Scientist: The target is a tetratricopeptide (TPR) repeat protein from Nonomuraea, possibly just one domain of it: MNNLGLALREVRRFEEAIAAHEQATAIHREVGDRHAEGRALNNVGIALQQVWRFEEAIASHQQAATIFEAFGDHYSRDIALANLAEDRRLRDE

The starting binder is a nanobody: QVQLVESGGGLVQAGGSLRLSCAASGSLTRHAVMGWYRQAPGKQRELVAAIKSKGRTLYADSVKGRFTLSRDNAKNTVYLQMNSLKPEDTAVYYCNVYDKGSYWGQGTQVTVSS

Structure prediction before any mutation:
Amino acid sequence: MNNLGLALREVRRFEEAIAAHEQATAIHREVGDRHAEGRALNNVGIALQQVWRFEEAIASHQQAATIFEAFGDHYSRDIALANLAEDRRLRDE
Amino acid sequence: QVQLVESGGGLVQAGGSLRLSCAASGSLTRHAVMGWYRQAPGKQRELVAAIKSKGRTLYADSVKGRFTLSRDNAKNTVYLQMNSLKPEDTAVYYCNVYDKGSYWGQGTQVTVSS
Repeated sequence: MNNLGLALREVRRFEEAIAAHEQATAIHREVGDRHAEGRALNNVGIALQQVWRFEEAIASHQQAATIFEAFGDHYSRDIALANLAEDRRLRDE
Repeated sequence: QVQLVESGGGLVQAGGSLRLSCAASGSLTRHAVMGWYRQAPGKQRELVAAIKSKGRTLYADSVKGRFTLSRDNAKNTVYLQMNSLKPEDTAVYYCNVYDKGSYWGQGTQVTVSS
């Protein structure tokens, strides 16, 4: 994901990805599939980071980590926490 | 509460230049990201450029090398210098700030004629 292709087309794709992943999050929440909601929130956070919406990215990654912790899915939780740390690093940079 | 006041839009011939400015009233954190989005008729709104308080910038590929975003932190103001304008740059340009919340300007029309 870190190449010269992070151009307008890539930025526009991230905006579209945010919308799609937010819809997925809402659907998973509605049907009660919490683990899928966690995955969608992590994806929203990654897309938000790419367009420098850092506070929203942090919130999404925190929510994802909280969900994965509740499921005992430490692998996914640690990925979300690493993404959260990267959000803060990039925000502060 | 942050309010954004935009200026500098207008009509210009292809190849010409415009400079947009946007002043934020109120307090911003050191993490505030300021920038510009644009929306052409019948298209989705898209990010044009963003700038962090320390001066790092992010540009849409279609404007790289033609547009320059700068920031005056003392005035909480960003400037978008738009050079080598093309008809496809025609859009409403919205100033934007992402800080604790998301804040948007009213939009300013930029029209680039052939």

Numbering runs sequentially along each chain, with no antibody scheme. Where does the nanobody sit?

Colleague: All the structures and outcomes we discuss are computed, and none is measured. The site centers on the target's W52, in a loop, and F54, in a helix. The binder's V33 and K52 lie against both, L58 covers the target's V51 and W52, and Y98 hydrogen-bonds to its R53. The binder's H31, K52, K54 and R56 make polar contacts with the target's tail, L90 to E93. From the framework, Y37 hydrogen-bonds to the target's E15 and L47 rests against its V11.

Scientist: What does the substitution K54Y do, in the binder's CDR2?

Colleague: Predicted binding is far weaker. The lysine hydrogen-bonds to the backbone of the target's D92, and with tyrosine the complex has no reliable placement. A flexible, positive side chain probably suits this acidic tail better than a bulky, neutral ring. We keep the starting design.

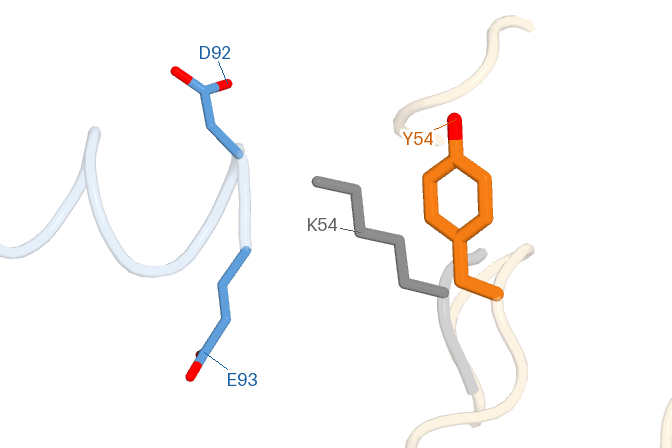
K54Y beside the target's D92 and E93, with the old side chain in gray, the new one in orange and target residues in blue. These views use one predicted model apiece and draw its polar contacts as dashes; the text follows the consensus of the predictions, so the two can differ.

Scientist: And Y98K, in CDR3?

Colleague: That variant is favored by the calculation and becomes the working design. Lysine gives up the tyrosine's hydrogen bond to the target's R53 but still lies against that residue. The nanobody shifts, bringing its H31 against the target's E55 and its A50 against W52, while framework Q44 gains a hydrogen bond to the target's R12. The benefit may come from this reseating more than from the lysine's own contact.

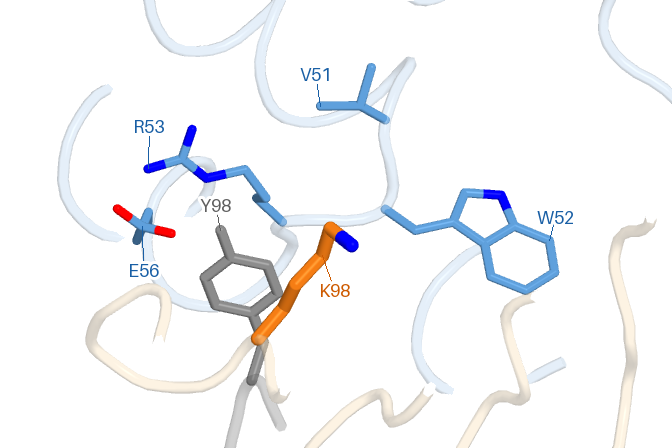
Y98K with the target's V51, W52, R53 and E56.

Scientist: How does Y59L in CDR2 compare with that?

Colleague: Predicted binding is essentially unchanged. The tyrosine only grazes the target's L4, G5 and L6, and leucine just brushes G5. The binder's neighboring L58 loses contact with L4 at no evident net cost. The ring seems dispensable in this pose, but with nothing gained, Y59 stays.

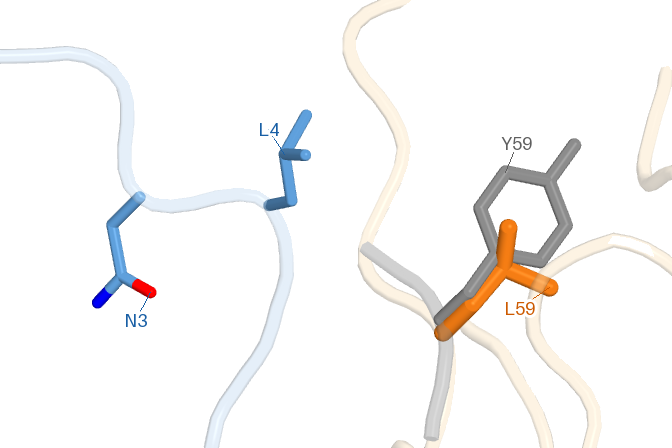
Y59L near the target's N3 and L4.

Scientist: What about L58F, one position earlier?

Colleague: It is predicted to bind much worse. In the working design, the leucine nestles among the target's L4, G5, L6 and W52. Phenylalanine is also hydrophobic, yet it yields no trustworthy pose. My inference is that this space fits a branched aliphatic group and cannot easily take a larger, flat ring.

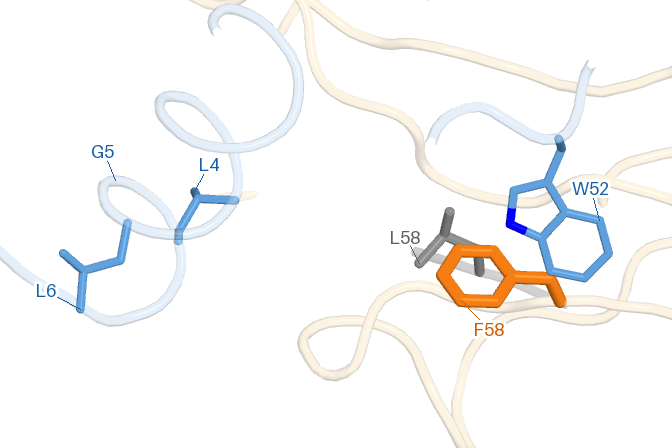
L58F among the target's L4, G5, L6 and W52.

Scientist: What happens with I51L, also in CDR2?

Colleague: The calculation strongly disfavors it. The isoleucine has only glancing contact with the target's W52, but with leucine the binder's position becomes uncertain. That small contact doesn't explain the result. Moving the side chain's branch point might disturb the nanobody's own packing beneath CDR2.

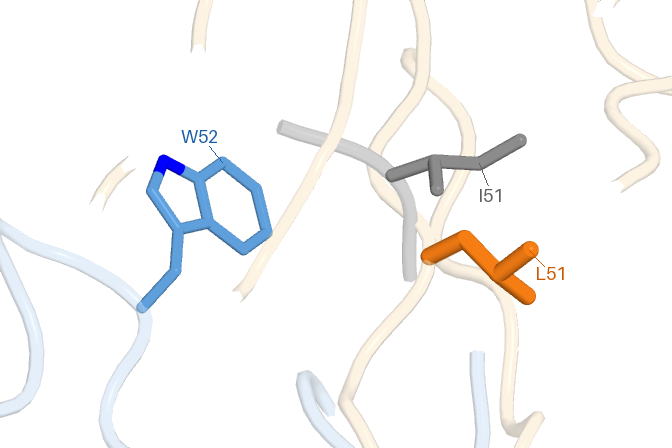
I51L next to the target's W52.

Scientist: And D99E, in CDR3?

Colleague: Predicted binding is much weaker. Aspartate skims the target's E55 and E56, and glutamate skims only E55, but the whole pose moves. The binder's L58 picks up the target's V51, while its H31 loses E55, its E46 loses L8, and its Q44 loses the hydrogen bond to R12. The charge is the same, so the extra length may be what unsettles the arrangement.

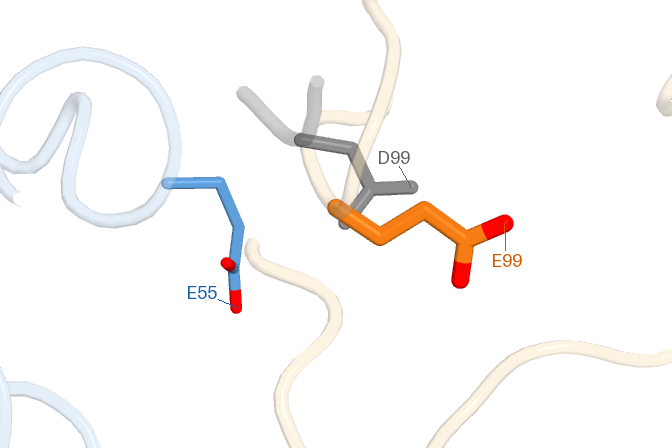
D99E near the target's E55.

Scientist: How does A50P fare, at the start of CDR2?

Colleague: This variant is predicted to bind better, so the working design now carries Y98K and A50P. Both alanine and proline rest against the target's W52, and elsewhere the binder's L58 loses contact with G5. No new partner accounts for the gain. Proline may offer the tryptophan more nonpolar surface, or it may stiffen the base of CDR2.

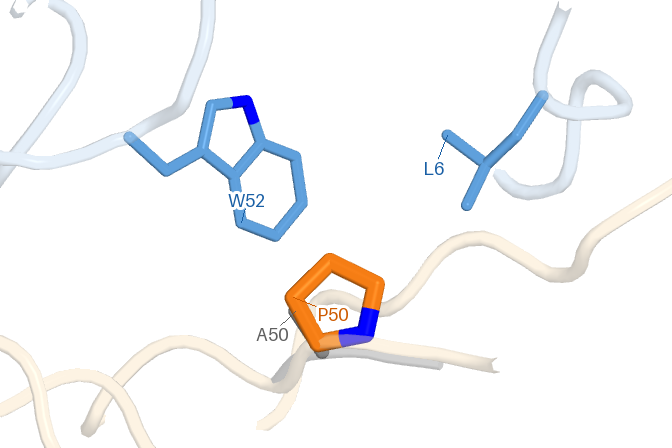
A50P with the target's L6 and W52.

Scientist: What does T29I do in CDR1?

Colleague: It is heavily disfavored by the calculation. Threonine sits at the fringe, scarcely reaching the target's E55, and the isoleucine variant has no dependable pose. Trading a hydroxyl for a larger hydrophobic group could be awkward in these polar surroundings, though the contacts alone don't settle it.

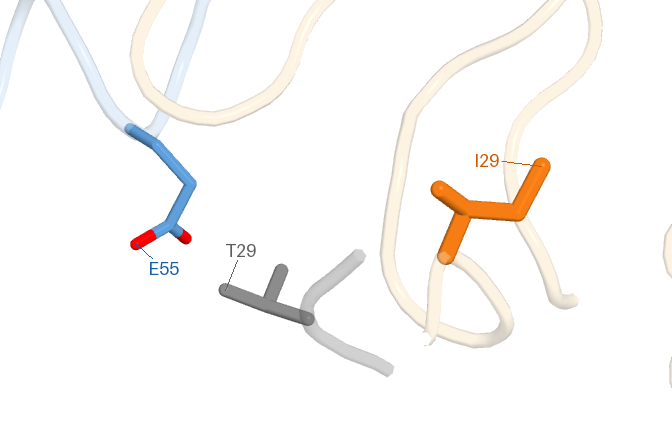
T29I laid onto the earlier design's pose, near the target's E55.

Scientist: And S102N, in CDR3?

Colleague: Predicted binding is stronger, and S102N joins Y98K and A50P in the working design. Serine only brushes the target's R53 and E56, whereas asparagine makes real contact with R53. The somewhat longer side chain plausibly closes a gap while staying polar enough for a charged neighbor.

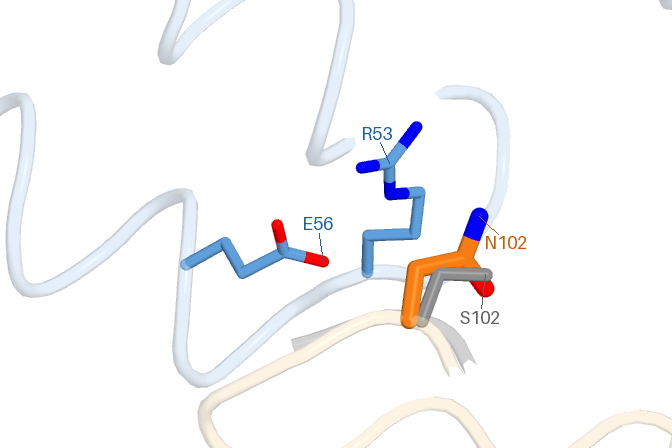
S102N with the target's R53 and E56.

Scientist: What about the binder's K52L?

Colleague: That variant is predicted to bind far worse. The lysine lies along the target's W52 and F54, hydrogen-bonds to the backbone of L90 and forms a salt bridge with E93. Leucine touches L4 and W52 and makes neither polar bond. The pose shifts, and the binder's L47 and K98 reach the target's W52, but its H31 loses the hydrogen bond to R91, E46 leaves L8 and K54 no longer lies against D92. Extra contact with the tryptophan apparently cannot replace the hold on the tail.

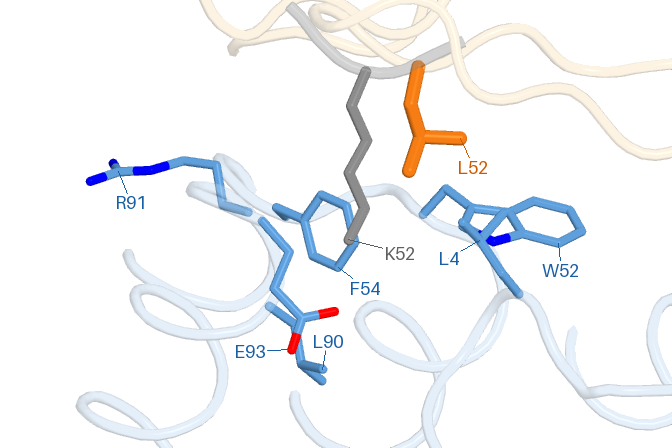
K52L with the target's L4, W52, F54, L90, R91 and E93.

Scientist: What if K98Y restores the original tyrosine?

Colleague: The calculation disfavors it by a wide margin. Lysine rests against the target's R53, while tyrosine now leaves the complex without a credible placement. The starting design accommodates this same tyrosine, so its effect seems to depend on context. P50 and N102 are both present now, and we can't separate their influence.

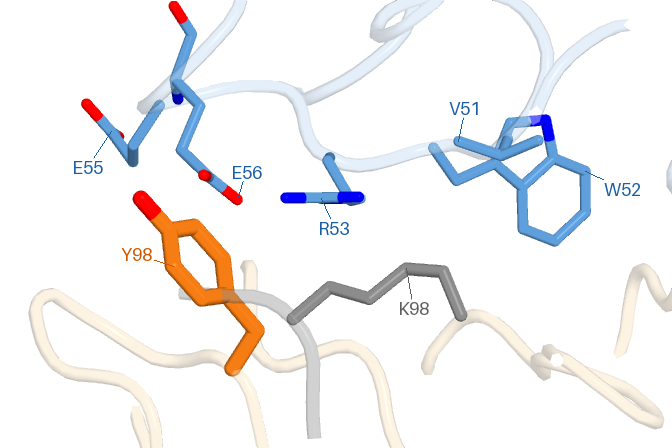
K98Y with the target's V51, W52, R53, E55 and E56.

Scientist: How about Y59Q?

Colleague: Predicted binding is far weaker. In the current working design, the binder's Y59 makes a backbone-to-backbone hydrogen bond with the target's L6, and with glutamine no pose can be trusted. Glutamine has the same backbone, so the cause is presumably indirect. Since leucine is tolerated in an earlier design, a hydrophobic side chain may help hold this strand in place.

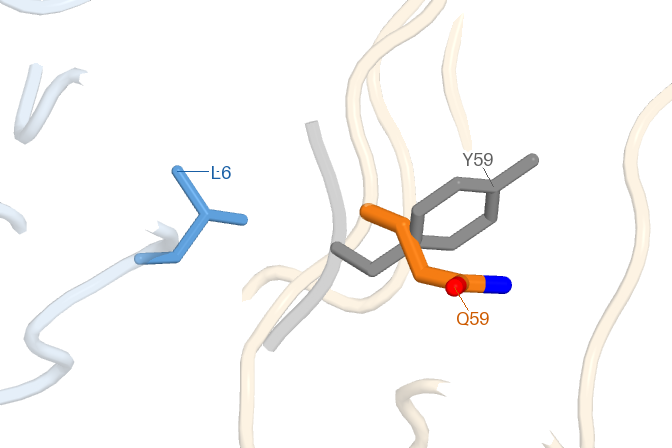
Y59Q laid onto the earlier design's pose, beside the target's L6.

Scientist: And K98R?

Colleague: It is predicted to bind much worse. Arginine keeps the lysine's contact with the target's R53 and adds a hydrogen bond to the backbone of V51, so the contacts don't explain the loss. Positive charge alone is evidently insufficient, and the broad guanidinium group may fit less comfortably than lysine's small tip.

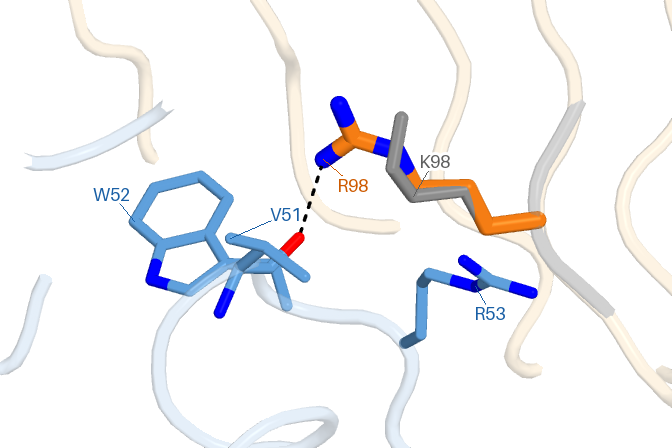
K98R with the target's V51, W52 and R53.

Scientist: What does D99Y do?

Colleague: This substitution is strongly disfavored by the calculation. The aspartate lies just within reach of the target's E55 and E56, and tyrosine gives no reliable complex. Removing a negative charge near glutamates might sound helpful, but as with D99E, the larger side chain may disrupt the shape of CDR3.

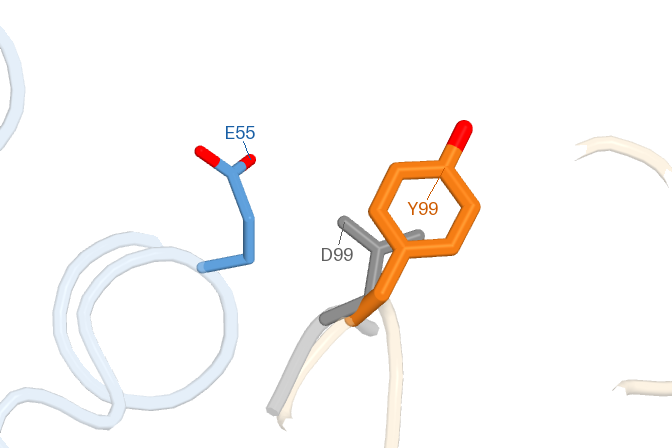
D99Y laid onto the earlier design's pose, near the target's E55.

Scientist: And K52E in the binder?

Colleague: Predicted binding is much weaker, and the pose becomes unreliable. Glutamate cannot donate the lysine's hydrogen bond to the target's L90 backbone, and it would put a negative charge where the salt bridge to E93 forms. Together with K52L, this suggests that the position needs both the long carbon chain, for the target's W52 and F54, and the positive tip.

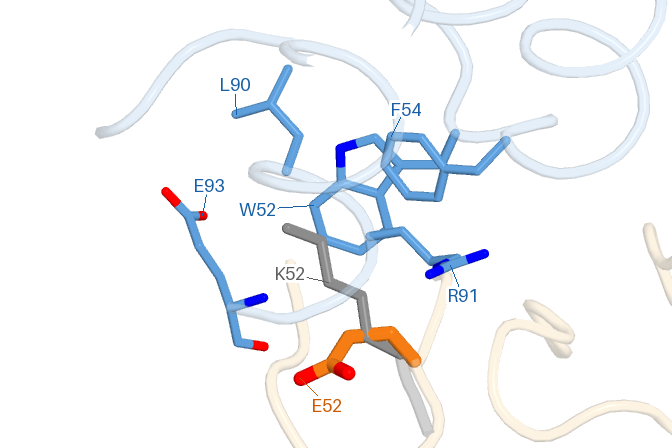
K52E laid onto the earlier design's pose, with the target's W52, F54, L90, R91 and E93.

Scientist: How does K98E fare?

Colleague: The variant is predicted to bind far worse. Glutamate keeps contact with the target's R53 and adds E55, including a hydrogen bond to its backbone, but it sits close to the like charge of E56. The nanobody shifts: its H31 gains a hydrogen bond to the target's D92 and its L47 reaches V51, while H31 loses E55 and Q44 lets go of R12. Repulsion may contribute, but given tyrosine and arginine, the position seems to prefer lysine specifically.

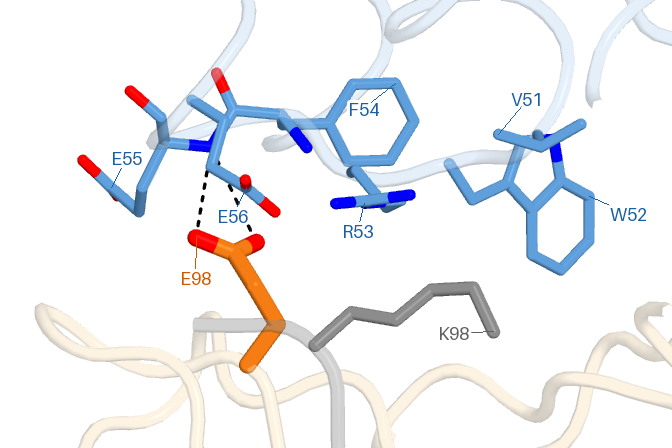
K98E with the target's V51 through E56.

Scientist: What about H31Q, in CDR1?

Colleague: Predicted binding is weaker, though the drop is less severe than for K98E. Histidine spans the target's E55 and R91 and hydrogen-bonds to R91. Glutamine still touches R91 but loses both that bond and E55. The ring appears better shaped to bridge these two parts of the target.

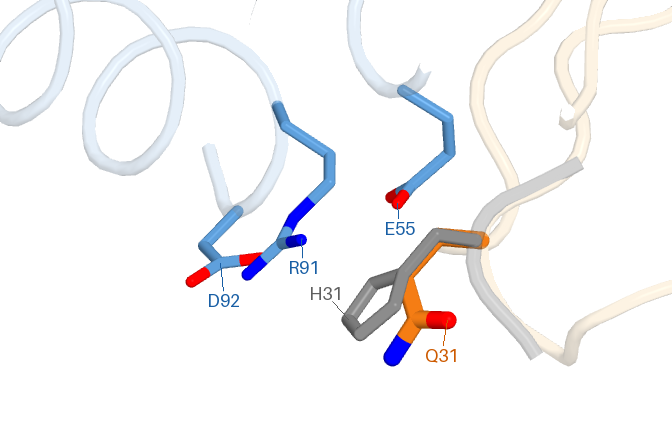
H31Q with the target's E55, R91 and D92.

Scientist: Does D99E behave differently now that P50 and N102 are in place?

Colleague: It is again strongly disfavored by the calculation. Glutamate grazes the target's E55 and E56 just as aspartate does. The binder's H31 gains a hydrogen bond to the target's D92 but loses E55, and its K54 loses contact with E93. H31 parts from E55 in both D99E variants, which hints that position 99 acts through other binder residues.

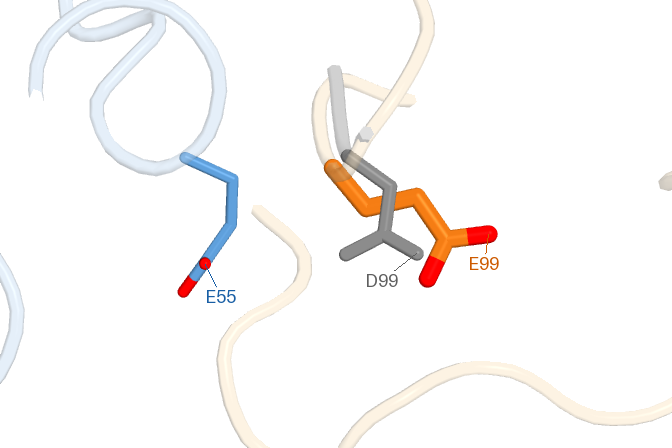
D99E near the target's E55.

Scientist: And D99A?

Colleague: It is predicted to bind far worse. Alanine removes a carboxylate that hardly meets the target's E55 and E56, yet no dependable pose remains. Smaller, longer and aromatic replacements are all disfavored, so bulk cannot be the whole explanation. Aspartate may support the conformation of CDR3, although its target contacts can't establish that.

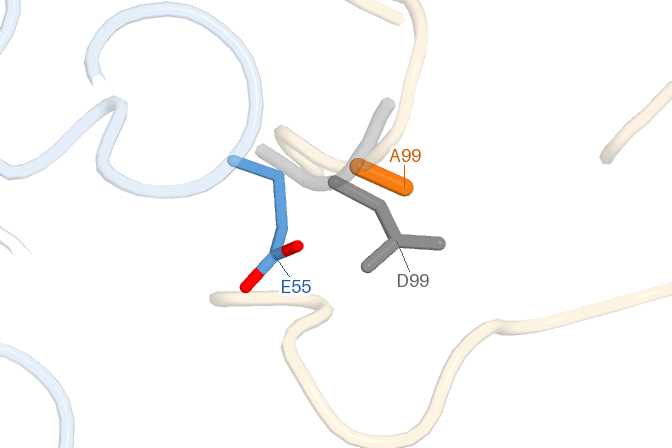
D99A laid onto the earlier design's pose, near the target's E55.

Scientist: Which design comes out best overall?

Colleague: The working design with A50P, Y98K and S102N. Its predicted binding is far stronger than that of the start, and its interface is modelled with confidence. The sequence is: QVQLVESGGGLVQAGGSLRLSCAASGSLTRHAVMGWYRQAPGKQRELVAPIKSKGRTLYADSVKGRFTLSRDNAKNTVYLQMNSLKPEDTAVYYCNVKDKGNYWGQGTQVTVSS

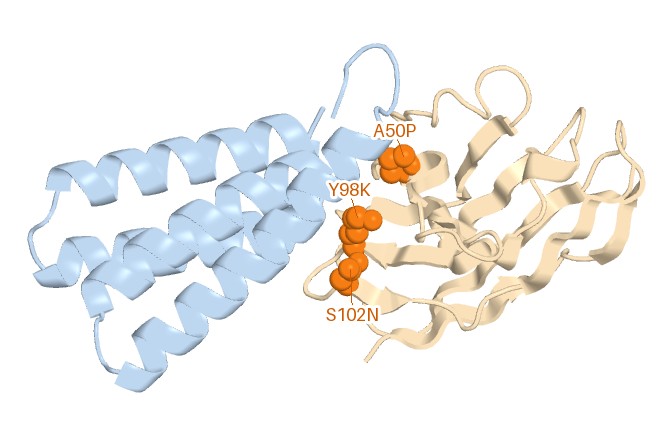
The whole final complex, with the target in pale blue, the binder in pale orange and side chains that differ from the start as orange spheres.

Scientist: So what does this target want from a binder?

Colleague: The predictions favor compact nonpolar side chains around the target's W52, supplied by the binder's V33, P50 and L58. For the acidic tail they favor long, positive ones: the binder's K52 reaches from the target's aromatic pair to L90 and E93, K54 engages D92, and R56 pairs with E93. Histidine at binder position 31 bridges the target's E55 and R91, while lysine at 98 and asparagine at 102 suit its R53. The binder's Y37 and Q44 through L47, along with the backbone of Y59, hold the target's N-terminal region, although the framework positions and V33 and R56 are untested by substitution.

The calculation argues against aromatic rings at binder positions 54 and 58, loss of the positive charge at 52, glutamine at 31 or 59, and even arginine in place of K98. It also favors keeping T29, I51 and D99, which make little contact with the target yet tolerate none of the replacements tried.